# A nanobody against Cas2, replacement by replacement

The target was an archaeal Cas2, a CRISPR-associated endoribonuclease, and the binder was a nanobody of 119 residues.

Target sequence: MYVIIVYDVNVERVNQVKKFLRRYLTWIQNSVFEGELSEADLEEVKLGLSDIIDGSEDMVVIYRLPSNRSLKKDVLGIDKSCSSEII

Starting nanobody: EVQLVESGGGVVQPGGSLRLSCAASGSIRLIDASAWYRQAPGKQRELVALILRIGVTISADSVKGRFTISRVNAKDTVYLQMNSLRPEDTALYYCYMLIYISSGLFDYWGQGTLVTVSS

Backbone model:
Amino acid sequence: MYVIIVYDVNVERVNQVKKFLRRYLTWIQNSVFEGELSEADLEEVKLGLSDIIDGSEDMVVIYRLPSNRSLKKDVLGIDKSCSSEII
Amino acid sequence: EVQLVESGGGVVQPGGSLRLSCAASGSIRLIDASAWYRQAPGKQRELVALILRIGVTISADSVKGRFTISRVNAKDTVYLQMNSLRPEDTALYYCYMLIYISSGLFDYWGQGTLVTVSS
Repeated sequence: MYVIIVYDVNVERVNQVKKFLRRYLTWIQNSVFEGELSEADLEEVKLGLSDIIDGSEDMVVIYRLPSNRSLKKDVLGIDKSCSSEII
Repeated sequence: EVQLVESGGGVVQPGGSLRLSCAASGSIRLIDASAWYRQAPGKQRELVALILRIGVTISADSVKGRFTISRVNAKDTVYLQMNSLRPEDTALYYCYMLIYISSGLFDYWGQGTLVTVSS
């Protein structure tokens, strides 16, 4: 499945998130990675990100793009979507 | 309730251009993502192009360099500029949006607008 990951993470953790995501995905711009992932790789990414972020202040949004169905949005951490200028 | 209203479909010659529009109306808090899908006769529906609220865009390989998705947030409207049209682009084109309303986040589909590319 193709995924887009967008994150709003505190500066003290942002480099660790970037280093982790580079193992799985392609950086396309600040705070955005994308690429093809298996279900198993997506679960590894979710678990690894959960270990890095602070769930009380950080947000990671995962868009899943199945080829013939609607977009799926998952949020890790706190959902700031309606109040965030970034996401 | 939210409604998507599509326009801009029609018949065009190969090499021609069309611009599809899709306007959302209703009690909208935030449009999180917008996209165009298409379905040709006898084929599965496929993603053509997508734009996220943050401005990131994705296009299918078959339309890269020819189709451009864009939006005007003040109008709650997404566009698909289709250039260098080919007969294989003939399909029913569907607008899709992921929208926050007061009760949550929901996906919405338009009724589809037909694009026919033939001489």

The site on Cas2 combined a largely hydrophobic strand surface, including I4, V6, V32 and Y63, with K73, the loop from L65 to L71, and the tail from D79 to I87. The nanobody's CDR2 lay against the strands and the tip of the tail, its framework met the loop, and CDR1 and CDR3 gathered around the target's K73 and C82. Numbering is sequential along each chain and follows no antibody scheme.

All structures and changes in binding described here were computed, not measured.

## 1. Positions 53 and 100

As far as binding the target goes, R to I at position 53 with Y to L at position 100 was predicted to be severely detrimental. In CDR2, R53 had hydrogen-bonded to the target's backbone at S81, S84 and I87, while Y100 in CDR3 had bonded to its K73 and S81. Neither aliphatic side chain could form such bonds, and neither held a steady contact. The starting design remained the running best.

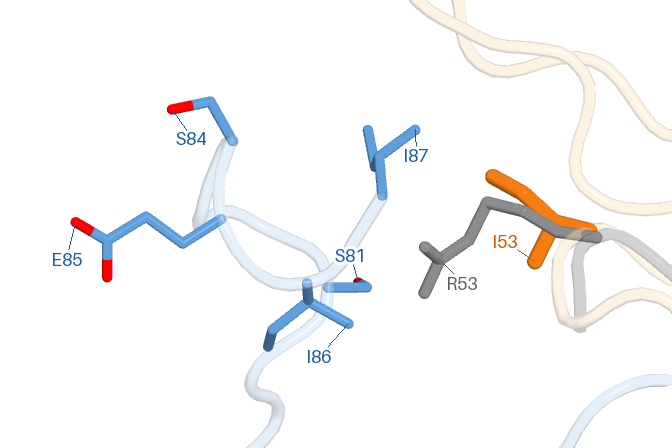
R to I at position 53 near the target's S81, S84 and I87, with the old side chain gray, the new one orange and target residues blue. Dashes in these pictures mark polar contacts in a single prediction; the description keeps to bonds found in a majority of the models.

## 2. Position 50

What L to G at position 50 produced was much weaker predicted binding. This CDR2 leucine had rested against the target's L71, and glycine had no side chain to offer in its place. The binder's R53 also lost its hold on the target's S84 and I87, suggesting that the effect spread beyond the gap.

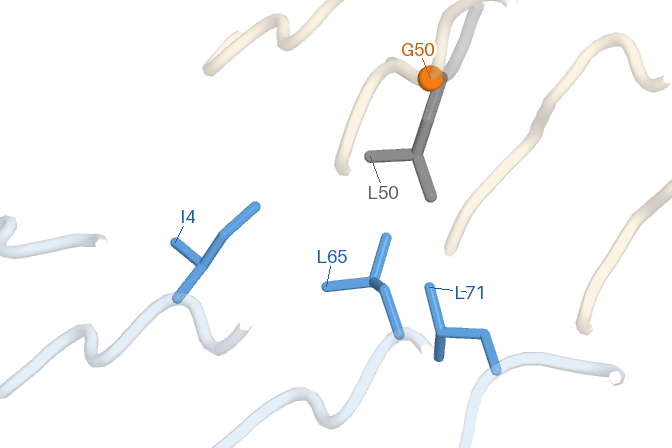
L to G at position 50, with the target's I4, L65 and L71.

## 3. Position 50

L to I at position 50 came out weaker than the running best in the prediction. Isoleucine kept the contact with the target's L71 and added L65, although the binder's R53 lost its bond to the target's S84 backbone. The contacts did not clearly explain the decline.

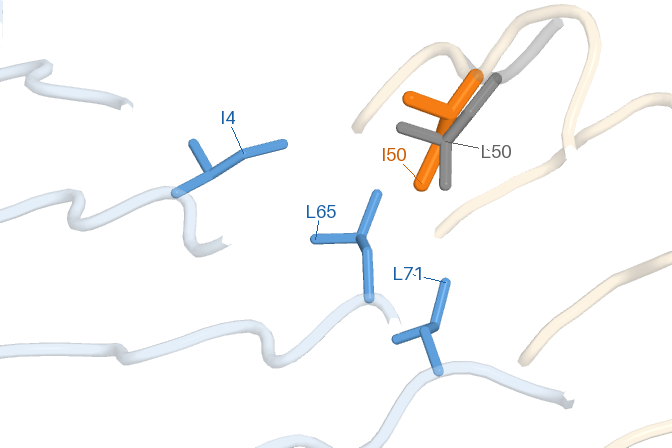
L to I at position 50, with the target's I4, L65 and L71.

## 4. Positions 32 and 107

D to F at position 32 with D to L at position 107 was likely, relative to the running best, highly detrimental to binding. The mutant could not be placed reliably on Cas2. In CDR1, D32 had formed a salt bridge with the target's K73 and a hydrogen bond with Y63; in CDR3, D107 had bonded to the target's S70. Hydrophobic side chains could supply none of this, though the cost could not be divided between them.

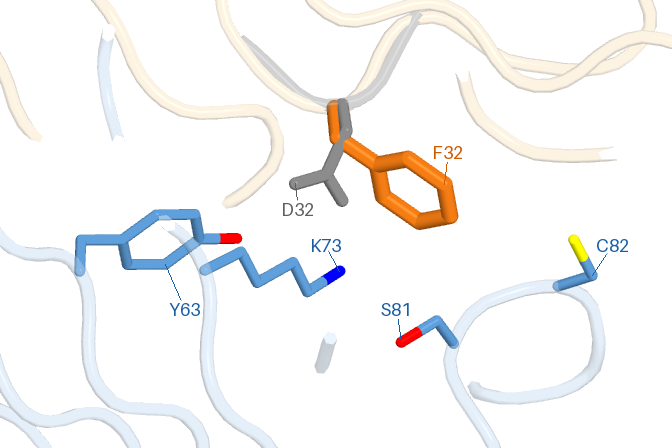
D to F at position 32, laid onto the earlier design's pose, with the target's Y63 and K73.

## 5. Positions 32 and 33

For binding the target, D to T at position 32 with A to V at position 33 was computed to be strongly detrimental. Threonine, being uncharged, lost the salt bridge and only grazed the target's Y63. Next to it in CDR1, valine reached the target's Y63 and L65, where alanine had merely brushed L71. The nanobody shifted, and its framework lost hydrogen bonds to the target's S67 and R69 backbone.

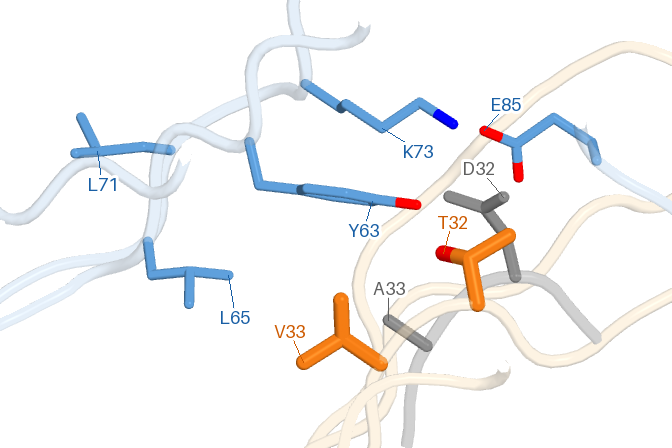
D to T at position 32 and A to V at position 33, with the target's Y63, L65, L71 and K73.

## 6. Positions 50 and 52

L to V at position 50 with L to F at position 52 produced tighter predicted binding. Valine made only light contact with the target's L65 and L71, while phenylalanine, also in CDR2, kept leucine's contacts with I4 and Y63 and extended to L65. A smaller residue beside a larger one may have fitted this hydrophobic patch better, but neither replacement was tested alone. Both were carried forward in the new running best.

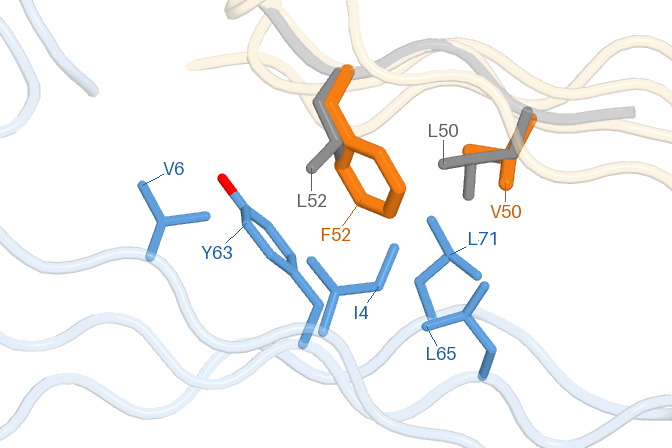
L to V at position 50 and L to F at position 52, with the target's I4, Y63, L65 and L71.

## 7. Positions 30 and 32

Against the running best, L to I at position 30 with D to Q at position 32 was predicted to be far weaker. No dependable binding arrangement emerged. In CDR1, L30 had leaned on the target's C82. Glutamine could in principle hydrogen-bond but lacked D32's charge for pairing with the target's K73, a plausible though unisolated cause.

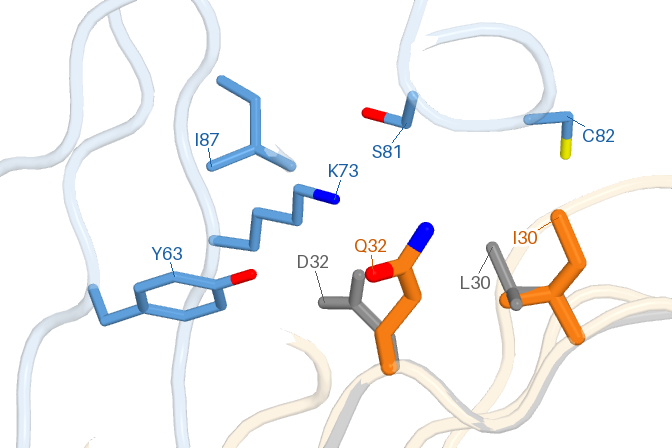
L to I at position 30 and D to Q at position 32, laid onto the earlier design's pose, with the target's Y63, K73 and C82.

## 8. Position 56

V to G at position 56 was expected to be very harmful to binding. In the running best, this CDR2 valine lay against the target's I28; glycine only skimmed Q29 and V32. Neighboring binder residues found new hydrophobic partners, but CDR1 lost contacts with the target's C82 and Y63. The valine may have helped seat the nanobody as a whole.

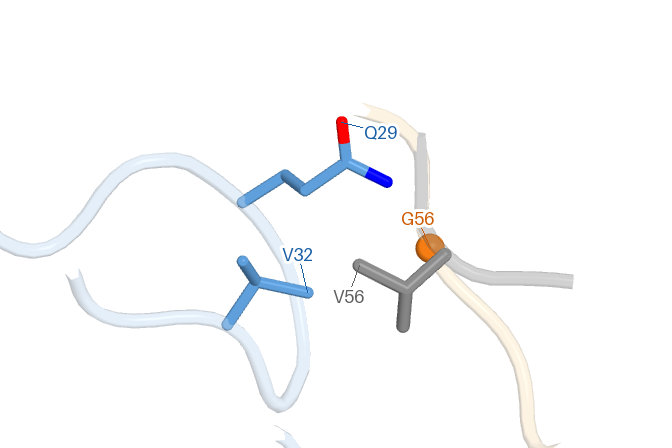
V to G at position 56, with the old binder laid onto the new pose beside the target's Q29 and V32.

## 9. Position 58

As far as predicted binding goes, I to Y at position 58 was beneficial. At this CDR2 position, tyrosine kept isoleucine's contacts with the target's Y2 and L65 and gave up I4. The binder's Y37 and V50 both gained a hold on the target's L71, while D107 lost its bond to S70. The broad ring may have settled the nanobody more snugly against the loop. This mutant became the running best.

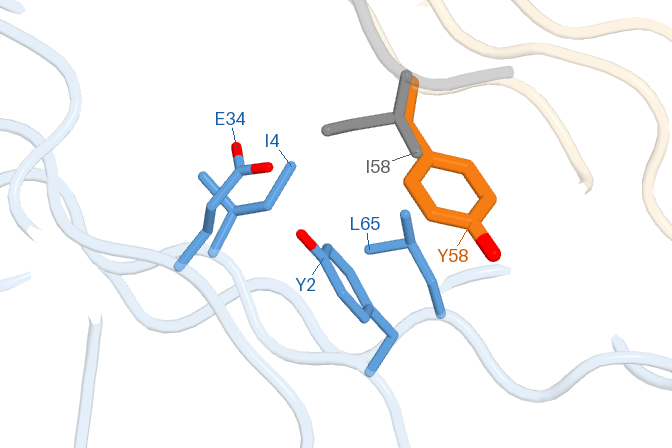
I to Y at position 58, with the target's Y2, I4, E34 and L65.

## 10. Positions 32 and 96

What D to E at position 32 with Y to F at position 96 produced was weaker computed binding. Glutamate preserved the interactions with the target's Y63 and K73. In CDR3, phenylalanine still lay against the target's S70 and L71 but lacked the hydroxyl that had bonded to the L71 backbone. The binder's R53 also lost bonds to the tail. Either the missing hydroxyl or the longer acid could have been responsible.

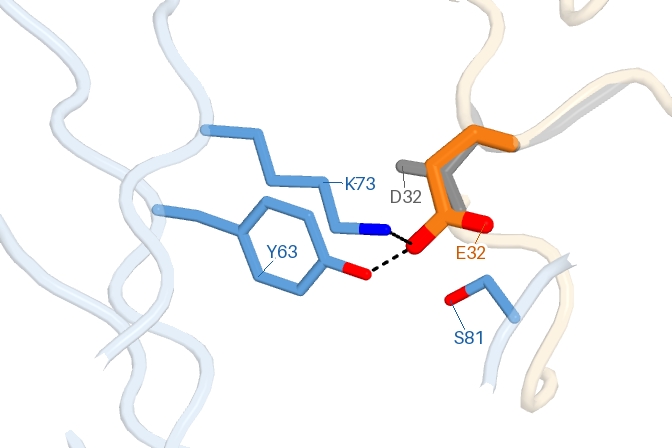
D to E at position 32, with the target's Y63, K73 and S81.

## 11. Positions 32 and 96

D to I at position 32 with Y to W at position 96 was modelled as much weaker than the running best. The mutant's position on Cas2 was too uncertain to read contacts from. Isoleucine removed the charge facing the target's K73, and tryptophan put a bulkier ring without a hydroxyl where tyrosine had met S70 and L71; both could have hurt.

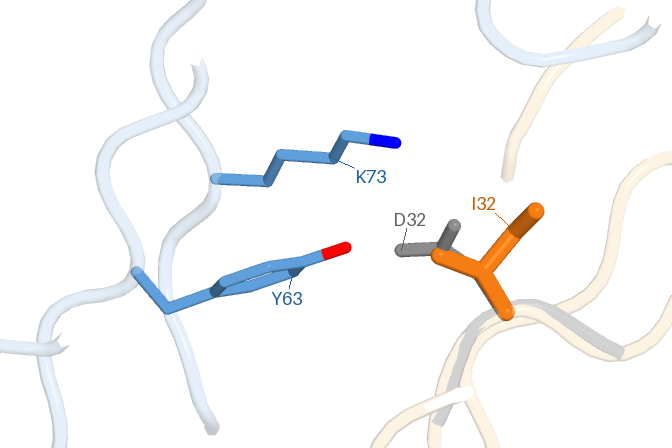
D to I at position 32, laid onto the earlier design's pose, with the target's Y63 and K73.

## 12. Positions 32 and 58

D to E at position 32 with Y to Q at position 58 was likely to be highly detrimental to binding. Glutamate again kept aspartate's partners, and glutamine kept tyrosine's while adding hydrogen bonds to the target's Y2 and E34. However, the binder's Y37 and V50 lost the L71 contacts that had arrived with Y58, and L30 left the target's C82. The new polar bonds evidently did not compensate for the combined changes.

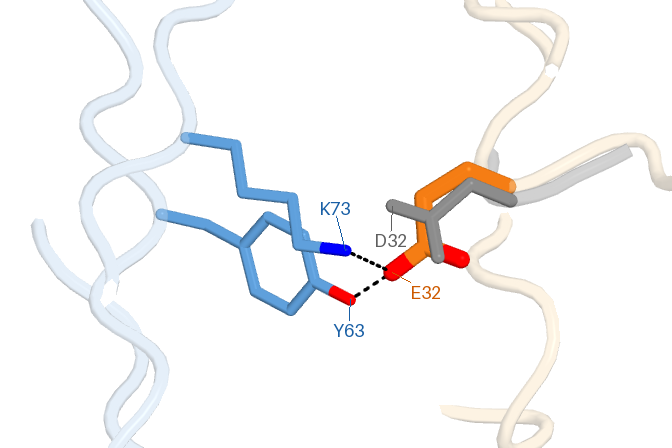
D to E at position 32, with the target's Y63 and K73.

## 13. Position 52

Where binding was concerned, F to R at position 52 was predicted to be severely detrimental. The modelling found no convincing placement for the mutant. Phenylalanine had covered the target's I4 and Y63, and a charged side chain would probably be costly to bury there without an acidic partner.

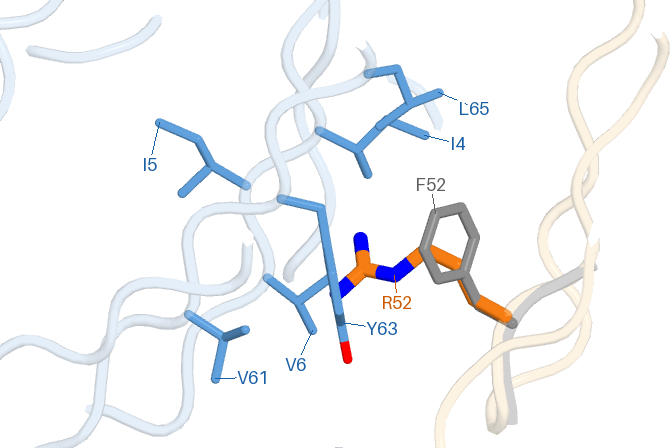
F to R at position 52, laid onto the earlier design's pose, with the target's I4, V6, Y63 and L65.

## 14. Positions 33 and 58

A to I at position 33 with Y to L at position 58 produced far weaker predicted binding. How this mutant would sit on Cas2 remained unresolved. Isoleucine may have crowded the spot where alanine just reached the target's L71, and leucine took away the ring beside Y2 and L65. Their effects could not be separated.

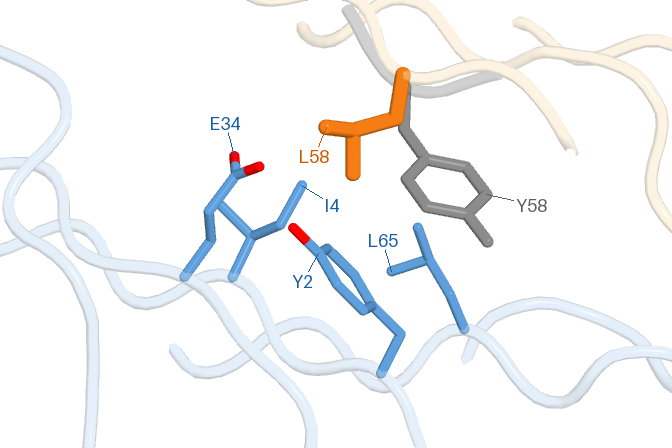
Y to L at position 58, laid onto the earlier design's pose, with the target's Y2, I4 and L65.

## 15. Position 96

Compared with the running best, Y to R at position 96 was computed to be much weaker. Arginine retained a hydrogen bond to the target's L71 backbone but lost the ring's close fit against S70 and L71, and framework bonds to the loop rearranged. The hydrogen bond alone was apparently insufficient, and a positive charge may have suited this basic stretch of Cas2 poorly.

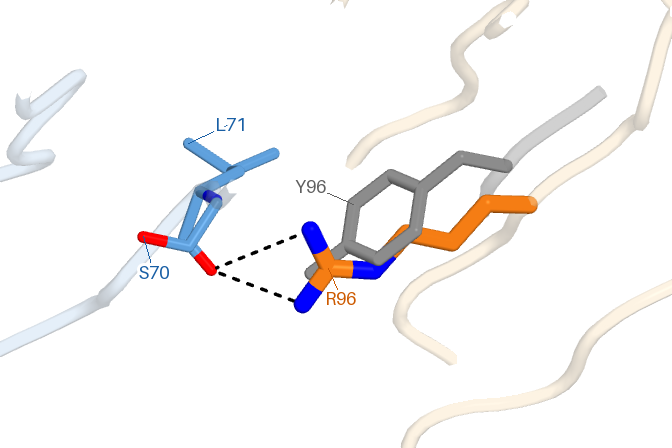
Y to R at position 96, with the target's S70 and L71.

## 16. Positions 54 and 98

I to P at position 54 with L to R at position 98 was expected to damage binding greatly. No trustworthy complex was obtained. I54 in CDR2 had rested on the target's V6, and L98 in CDR3 on its L71. Proline could have distorted CDR2, while arginine brought positive charge near the target's K72 and K73.

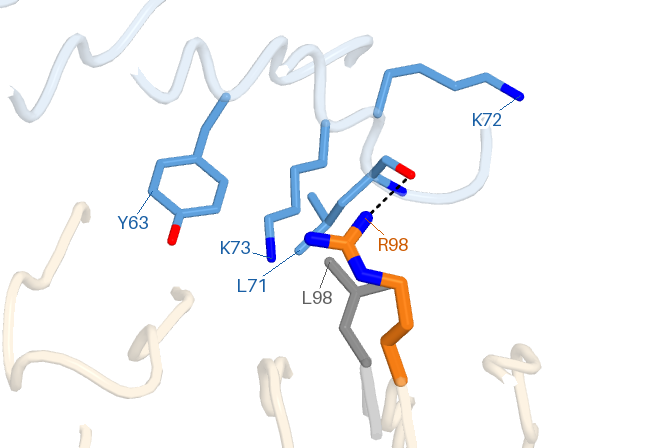
L to R at position 98, with the target's Y63, L71, K72 and K73.

## 17. Position 100

As far as binding the target goes, Y to L at position 100 was predicted to be detrimental. Leucine still touched the target's C82 but lost tyrosine's hydrogen bonds to K73 and S81. The decline was milder than in the first mutant, hinting that isoleucine at 53 had added to that loss, although the backgrounds differed.

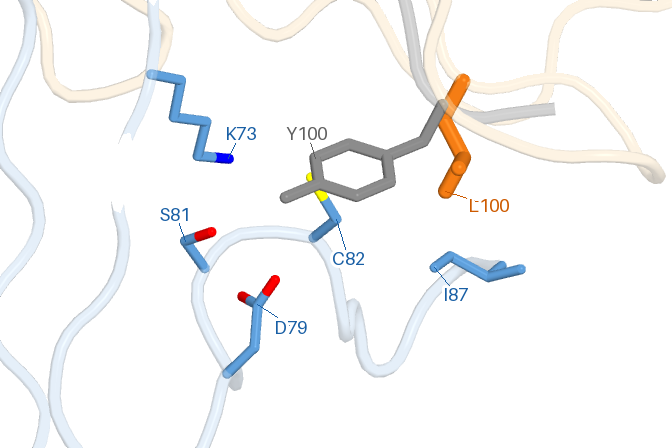
Y to L at position 100, with the target's K73, S81 and C82.

## 18. Position 100

What Y to D at position 100 produced was weaker modelled binding. Aspartate formed no salt bridge with the target's K73 and made only a glancing contact with C82. Together with the leucine result, this suggested that the position needed both reach and a polar tip, which tyrosine combined.

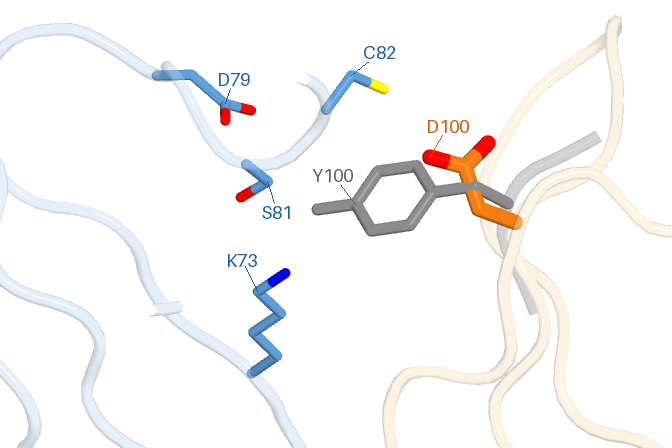
Y to D at position 100, with the target's K73, D79, S81 and C82.

## 19. Positions 52 and 53

F to L at position 52 with R to H at position 53 came out stronger than the running best in the prediction. The restored leucine still met the target's I4 and Y63. Histidine kept arginine's contact and backbone hydrogen bond with I87 but gave up S81 and S84. The binder's L30, L47 and V50 gained contacts with the target's S81, L71 and L65 respectively, while L98 lost L71. Closer packing elsewhere may have outweighed the lost bonds, though neither replacement could be credited alone. Both were kept.

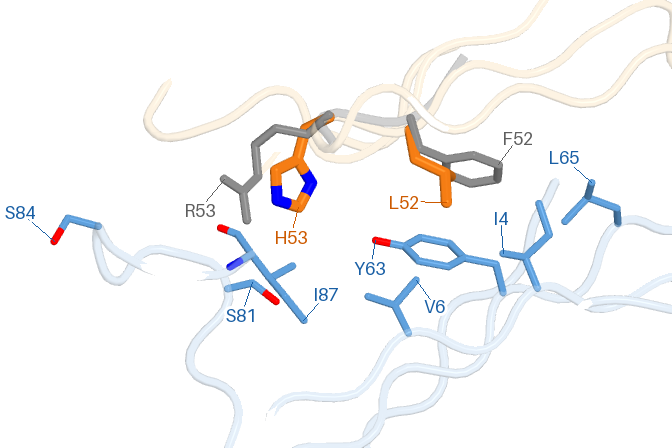
F to L at position 52 and R to H at position 53, with the target's I4, Y63, S81, S84 and I87.

## The resulting design

The best design overall was that last mutant, predicted to bind far better than the start and modelled with a confident interface. It differed from the start by L to V at position 50, R to H at position 53 and I to Y at position 58, all in CDR2.

Final nanobody: EVQLVESGGGVVQPGGSLRLSCAASGSIRLIDASAWYRQAPGKQRELVAVILHIGVTYSADSVKGRFTISRVNAKDTVYLQMNSLRPEDTALYYCYMLIYISSGLFDYWGQGTLVTVSS

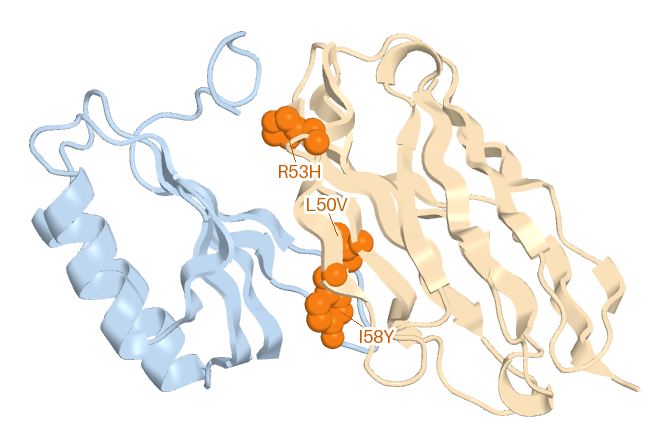
The whole final complex, with the target pale blue, the binder pale orange and the side chains that differ from the start as orange spheres.

## What Cas2 asks of a binder

On the target's strands and neighboring leucines, the predictions favored well-fitted hydrophobic side chains from CDR2: valine at 50 against L65 and L71, leucine or phenylalanine at 52 over I4 and Y63, isoleucine at 54 on V6, valine at 56 by I4 and V32, and tyrosine at 58 beside Y2 and L65. At 53 they favored a side chain able to hydrogen-bond to the target's I87 backbone, with histidine in the best design.

Around that core, they favored aspartate at 32, facing the target's Y63 and K73, and tyrosines at 96 and 100, each combining ring contact with hydrogen bonding. Every mutant that changed D32 fared worse, although each carried a second replacement. The binder's framework residues Y37, Q44, L47 and W109 met the target's loop and were never varied.

The predictions argued against glycine at 50 or 56, isoleucine at 50, arginine at 52 or 96, and leucine or aspartate at 100. Larger residues at 33, proline at 54 and arginine at 98 were also suspect, but appeared only in paired replacements. Extra local contacts did not by themselves mean better predicted binding, so a replacement was best judged across the whole interface.